Interviewer: The target is a GAF domain-containing protein from Sphingomonas.

Its sequence: MAVAASGLIDSHRDPRLMALAKRTRVTLHAQWAGVTVISAESQHVIAASGGMLGIYRRSTSISSYVVNAPDAPFVVLDASKDERLAGSPFVYDGLIRFYAGVAFRDRDGHALGALCITDAEPRDSFSDEEIALLTAFAGEVVA

The starting minibinder: EPSTAVKAISKYINDHYFGVSDEGSEGQVAEILMFLLRSNAKALERAYKKIEAELESEADKKELKQIIEDVKEVVRKE

A model of the two together, with the target as the first chain:
């Protein structure tokens, strides 16, 4: 029957943000990259590369930590060892071990969400150069 | 309009991961299944087993199986 998966590659997302997510993922060697907007109850992945788009719950979202303290990157080398993240099914099901995110802001400076990358495997490090690249990509979200 | 199999996938994903009562489109559920597979193939197999157990008709189970096979093929080609 119809191949439901074949339609995802052509999904209707803002092409500029989809390309940004792909460049972020490839440049930082990540399994997944996404542009997320954090609302009162939800995390909205509005563009991504490597998988997941759509609406996700906010309550234990890793990106909520980025928005809550947006002046610093949020880097977790192994989320399975971080007690703040123990409630996330993405972590305890082994879908996310590494996370790095940087806030992006509206034109008034308010943090709207995060540009983030994840891996299902932990990383040994995430360098200042890699943080600078992620930060630069995050600056392109609202450009 | 989504098939019974697509609705079952969406229900599992929302119940297990999202906690928000949103029914995913066909494109959204397939994309999430690809993410599960890329991240942890056991998570995909666990989802498949639980979703299949909730379906009653063999036609719906065959559609679910076809969706899973299509997702695997897309990921394999990457």

All structures and effects here come from a prediction model, not from measurements.

What does leucine in place of the binder's Val74 do?

Designer: The mutant is about level by the score, so Val74 stays. The starting design has no reliably predicted placement on the target, and Leu74, in the fourth helix, makes no consistent contact.

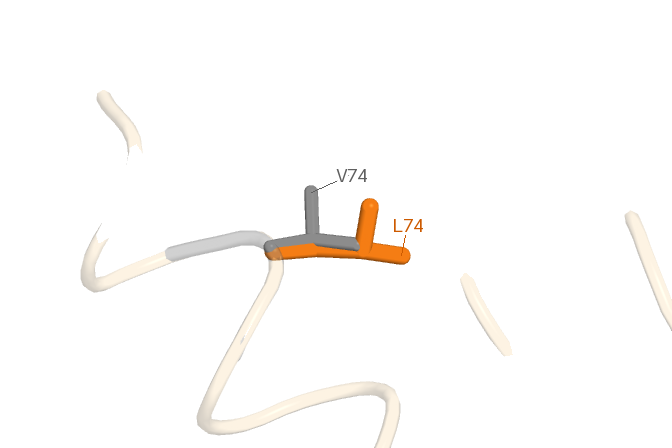
Leucine (orange) in place of Val74 (gray), with the old binder laid onto the new pose and no target residue (blue elsewhere) close enough to draw. These views use one predicted model apiece and draw its polar contacts as dashes; a bond that most other predictions lack is treated as absent in the text.

Interviewer: What about threonine in place of Phe18, with isoleucine in place of Leu36?

Designer: That mutant is far superior by the score and becomes the best design so far. Thr18, in the first helix, rests against the target's Tyr56 and forms a backbone-to-backbone hydrogen bond with its Arg57. Ile36, in the second helix, meets target Leu95. Either substitution, or both, could account for the gain.

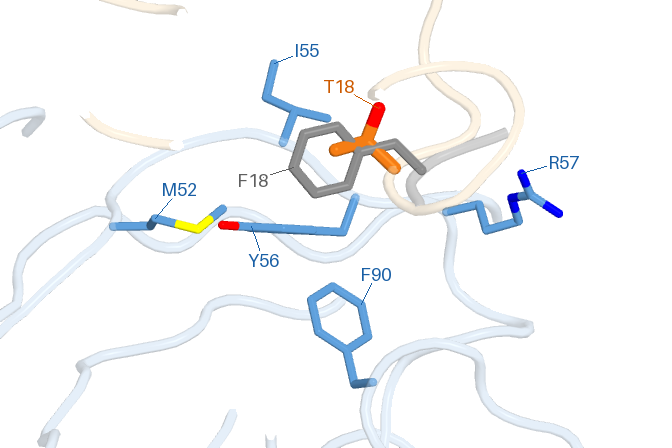
Threonine in place of Phe18, with target Ile55, Tyr56 and Arg57.

Interviewer: And phenylalanine in place of Tyr17?

Designer: It is predicted to bind more weakly. This first-helix ring still lies against the target's Pro89, Phe90 and Leu95, and adds Tyr56, but without the hydroxyl it loses the hydrogen bond to target Asp93. That bond probably matters, and Tyr17 stays.

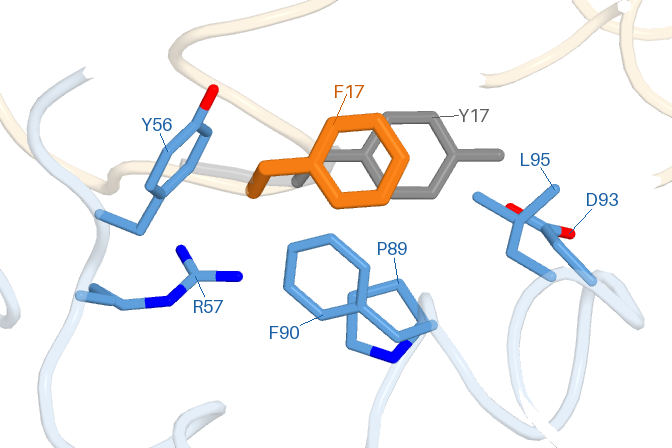
Phenylalanine in place of Tyr17, with target Pro89, Phe90, Asp93 and Leu95.

Interviewer: How does phenylalanine in place of Ile32 fare?

Designer: It is computed to be favorable and is kept. From the second helix, isoleucine reaches only the target's Met52, whereas phenylalanine also reaches Tyr56 and Phe90. The larger ring seems to fill this hydrophobic patch better.

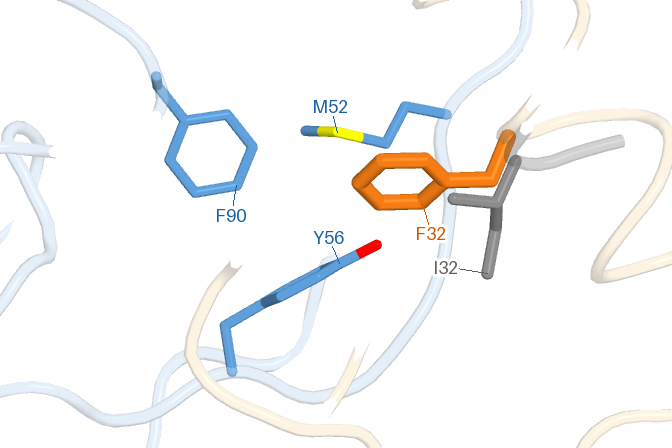
Phenylalanine in place of Ile32, with target Met52, Tyr56 and Phe90.

Interviewer: What of glutamine in place of Asp22, with arginine in place of Ser39?

Designer: The mutant is predicted to bind more tightly, and both carry forward. Gln22, in a loop, grazes target Ile55, where aspartate had no lasting contact. Arg39, in the second helix, trades serine's hydrogen bond to target Gln31 for bonds to the target's Thr118 and Leu95 backbone, and reaches its Ala120. Other contacts shift too, including a lost salt bridge from binder Glu31 to target Arg13, so the source of the gain is uncertain.

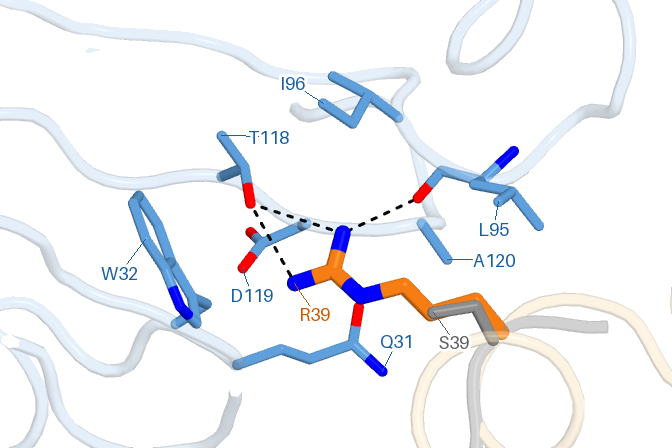
Arginine in place of Ser39, with target Gln31, Leu95, Thr118 and Ala120.

Interviewer: And serine in place of Gly19, with glutamate in place of Ile36?

Designer: The pair is computed to be strongly unfavorable and is dropped. The binder no longer has a dependable placement. Putting a charge where Ile36 meets the target's hydrophobic Leu95 is a plausible cause, though losing the flexible loop glycine near target Arg57 may contribute.

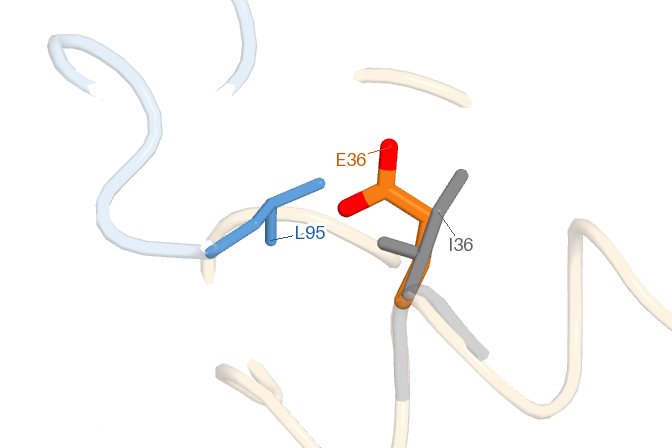
Glutamate in place of Ile36 beside target Leu95, with the mutant laid onto the earlier design's pose.

Interviewer: What happens with leucine in place of Gly24?

Designer: It is superior by the score and joins the best design so far. Neither residue at this loop position touches the target consistently in this comparison, so the contacts do not explain the gain.

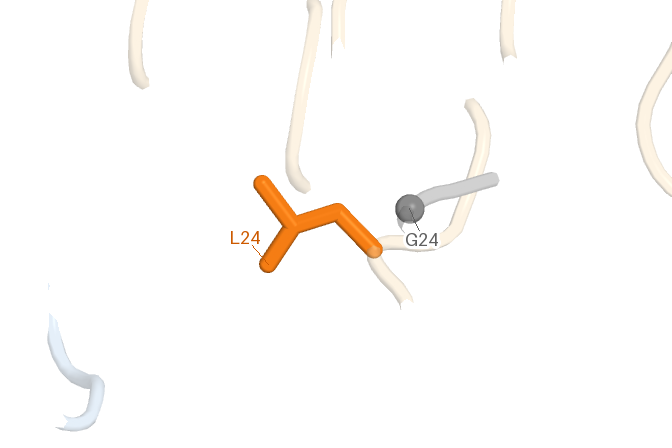
Leucine in place of Gly24, with no target residue near enough to draw.

Interviewer: And aspartate in place of Val20?

Designer: Predicted binding is weaker, so valine stays. In the binder's loop, Val20 nestles against the target's Ile55, Tyr56 and Arg57, while aspartate only brushes Ile55. A short, charged side chain appears ill suited to covering this strand.

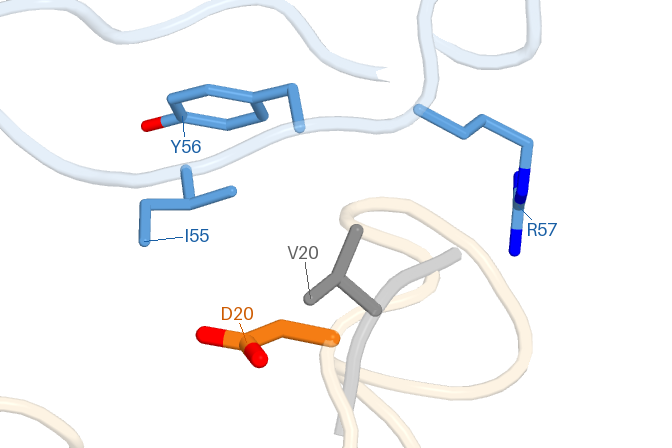
Aspartate in place of Val20, with target Ile55, Tyr56 and Arg57.

Interviewer: How about methionine in place of Gln28, alanine in place of Leu37 and serine in place of Arg39?

Designer: Together these second-helix substitutions are computed to be favorable, and all are kept. Met28 gains a nonpolar contact with target Met52 that glutamine lacked, while position 37 has no regular partner before or after. Ser39 gives up arginine's hydrogen bonds, recovers the one to target Gln31 and stays against target Leu95. Arginine is evidently dispensable, but no one substitution can take the credit.

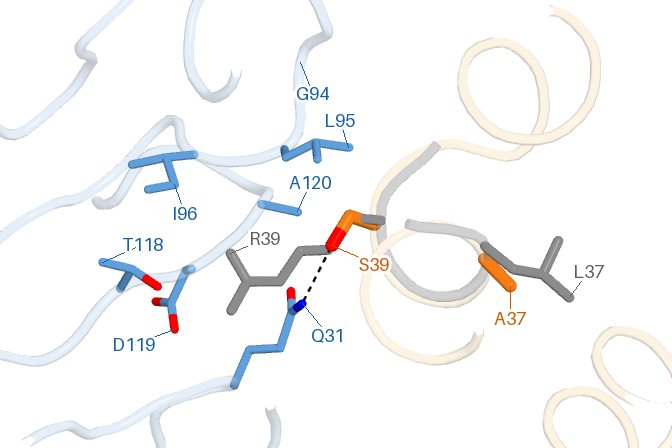
Serine in place of Arg39 and alanine in place of Leu37, with target Gln31, Leu95 and Thr118.

Interviewer: What about glutamine in place of His16, leucine in place of Tyr17 and leucine in place of Phe35?

Designer: This mutant is far inferior by the score and is set aside. It cannot be placed reliably on the target. Beforehand, the binder's His16 and Tyr17 both hydrogen-bond to target Asp93, and its Phe35 sits against target Trp32, Phe90 and Leu95. Removing these rings together probably undermines the grip of both helices.

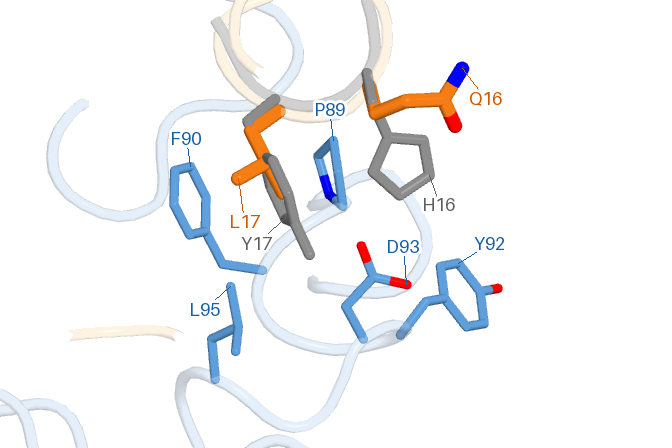
Leucine in place of Tyr17 and glutamine in place of His16, with target Pro89, Phe90 and Asp93.

Interviewer: And valine in place of Tyr17, glutamine in place of Ile36 and arginine in place of Ser39?

Designer: Much weaker binding is predicted, and none is kept. Again no trustworthy pose emerges. All three original residues touch target Leu95. Since Arg39 is tolerated in an earlier design, the likelier causes are losing the tyrosine and making position 36 polar.

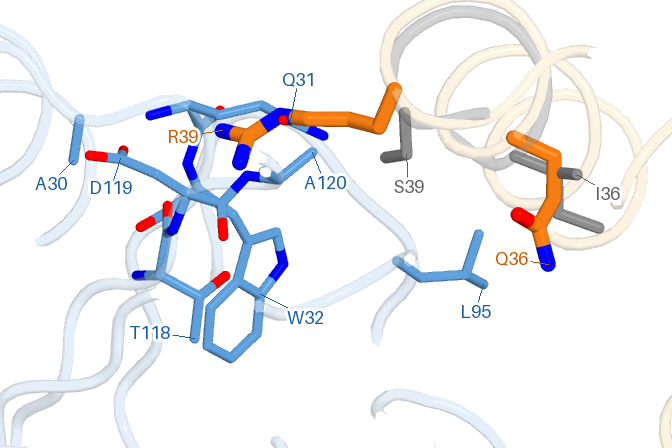
Arginine in place of Ser39 and glutamine in place of Ile36, laid onto the earlier design's pose, with target Gln31, Trp32 and Leu95.

Interviewer: What does glutamate in place of Lys62 do?

Designer: The score is essentially unchanged, and Lys62 stays. Neither side chain engages the target from the fourth helix, which may be why reversing the charge matters so little.

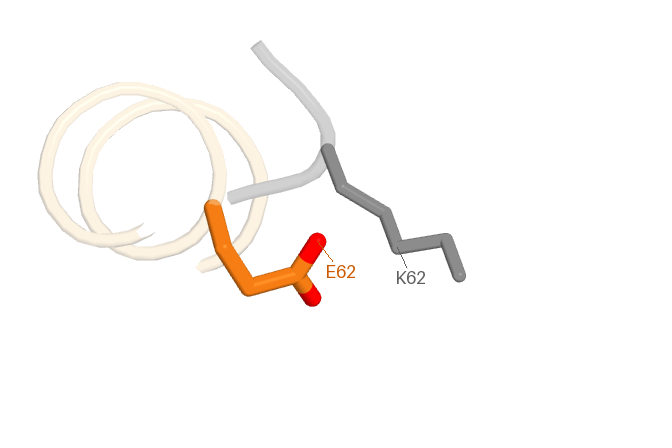
Glutamate in place of Lys62, with no target residue near enough to draw.

Interviewer: And lysine in place of Gly19, with leucine in place of Ala43?

Designer: The pair is computed to be unfavorable and is not adopted. Lys19 engages the target's Arg57 and Thr60, and Leu43, in the third helix, presses on its Asp93 and Leu95, which alanine only skims. However, binder His16 and Arg46 lose their hydrogen bond and salt bridge to target Asp93, and Ser39 loses its bond to target Gln31. The added bulk may displace more useful polar contacts.

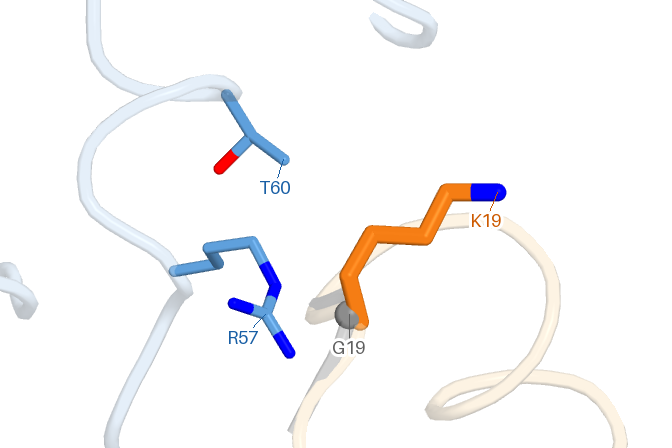
Lysine in place of Gly19, with target Arg57 and Thr60.

Interviewer: How does isoleucine in place of Phe32 fare at this point?

Designer: It is inferior by the score, so Phe32 remains. Isoleucine keeps the contact with target Met52 but loses target Phe90. This agrees with the earlier comparison and suggests that the ring is valuable for spanning both.

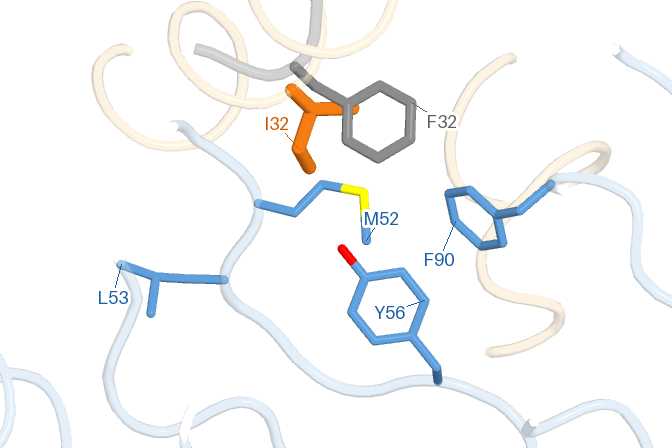
Isoleucine in place of Phe32, with target Met52, Tyr56 and Phe90.

Interviewer: And methionine in place of Tyr17?

Designer: The mutant is predicted to bind more weakly, and tyrosine stays. Of tyrosine's target partners, Pro89, Phe90, Asp93 and Leu95, methionine retains only Phe90. The binder's Phe32 also loses touch with that residue. A flexible chain apparently cannot replace a broad ring with a hydrogen-bonding tip.

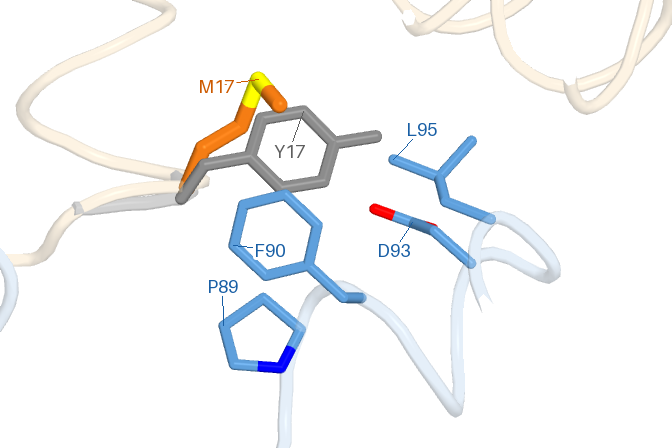
Methionine in place of Tyr17, with target Pro89, Phe90, Asp93 and Leu95.

Interviewer: What of valine in place of Leu24, with lysine in place of Arg46?

Designer: That is computed to be unfavorable, and neither carries forward. In the best design so far, Leu24 now reaches target Met52, which the shorter valine does not. Lys46 preserves the third helix's salt bridge to target Asp93. This points toward position 24, though the two substitutions are not separated.

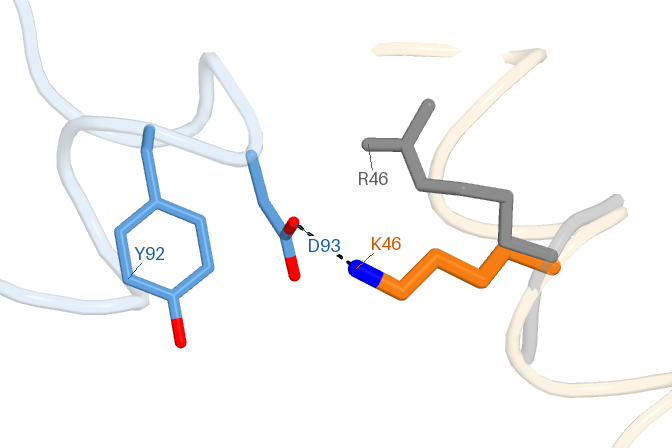
Lysine in place of Arg46, with target Tyr92 and Asp93.

Interviewer: And methionine in place of Val20, with isoleucine in place of Phe35?

Designer: By the score this mutant is far inferior, so both are dropped. Met20 keeps valine's contacts with target Ile55 and Tyr56. Ile35 retains target Leu95 but loses Trp32 and Phe90, while binder Ile36 and Ser39 lose their respective links to target Leu95 and Gln31. The missing ring in the second helix seems the likelier cause.

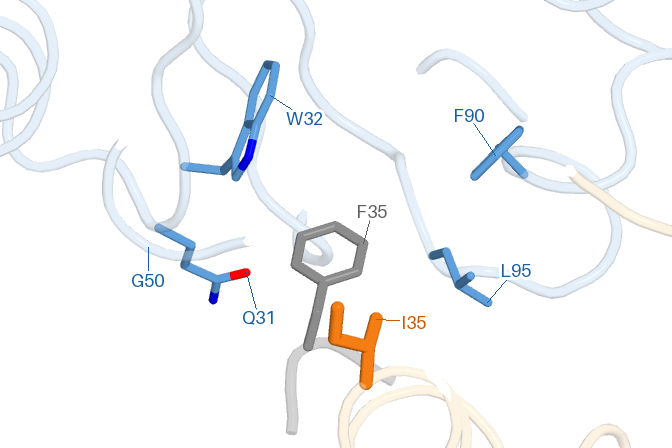
Isoleucine in place of Phe35, with target Trp32, Phe90 and Leu95.

Interviewer: What about phenylalanine in place of Glu31, with tyrosine in place of Phe35?

Designer: It is predicted to bind much more weakly, and neither is kept. Position 31 makes only glancing contact either way. Tyr35 keeps the target's Phe90 and Leu95 but exchanges Trp32 for Gly51, and binder Gln22 and Ser39 lose their hydrogen bonds. A hydroxyl may fit poorly in this nonpolar spot, although Phe31 could share the blame.

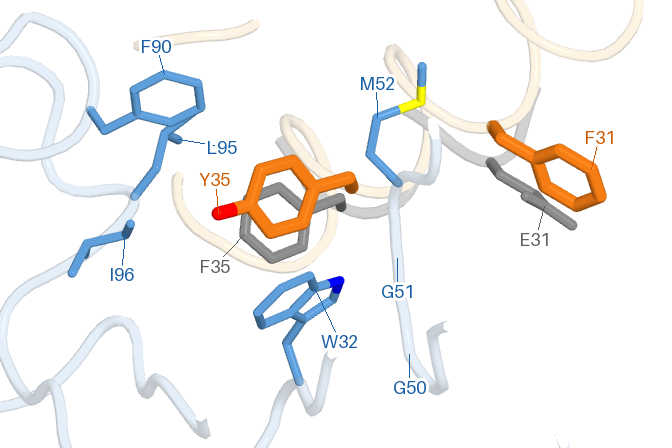
Tyrosine in place of Phe35 and phenylalanine in place of Glu31, with target Trp32, Gly51, Met52 and Phe90.

Interviewer: Which design ranks highest overall?

Designer: The one carrying Thr18, Gln22, Leu24, Met28, Phe32, Ile36 and Ala37, with position 39 back at serine. It is far superior to the start by the score, and its interface is confidently predicted.

Its sequence: EPSTAVKAISKYINDHYTGVSQELSEGMVAEFLMFIARSNAKALERAYKKIEAELESEADKKELKQIIEDVKEVVRKE

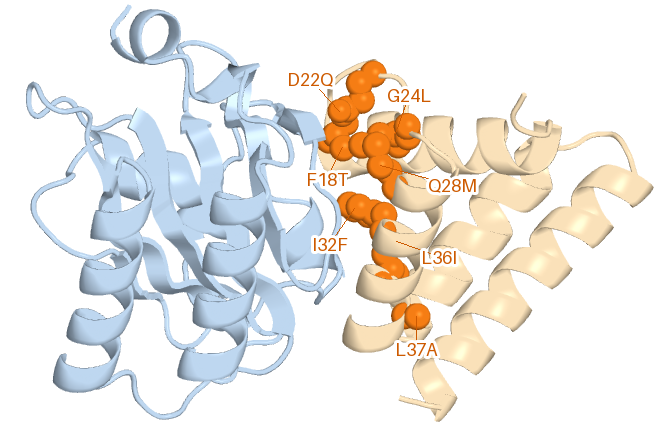
The whole final complex, with the target pale blue, the binder pale orange and side chains that differ from the start as orange spheres.

Interviewer: What does this target want from a binder?

Designer: The predictions favor aromatic rings around the target's Phe90. The clearest cases are binder Tyr17, which also hydrogen-bonds to target Asp93, and Phe32, which spans to target Met52. Phe35 and a nonpolar Ile36 appear to suit target Leu95, though that evidence comes from combined substitutions.

Along the target's Ile55 to Arg57 strand, they favor a nonpolar binder residue such as Val20, flanked by hydrogen bonds from Thr18 and Gln22 to the target backbone. The binder's Leu24 and Met28 add hydrophobic cover for target Met52. Its polar His16, Asn40 and Arg46 surround target Asp93, while Ser39 bonds to target Gln31.

The predictions argue against replacing the rings at 17, 32 or 35, or putting aspartate at 20. More tentatively, they disfavor polar side chains at 36 and added bulk at 19 and 43 together.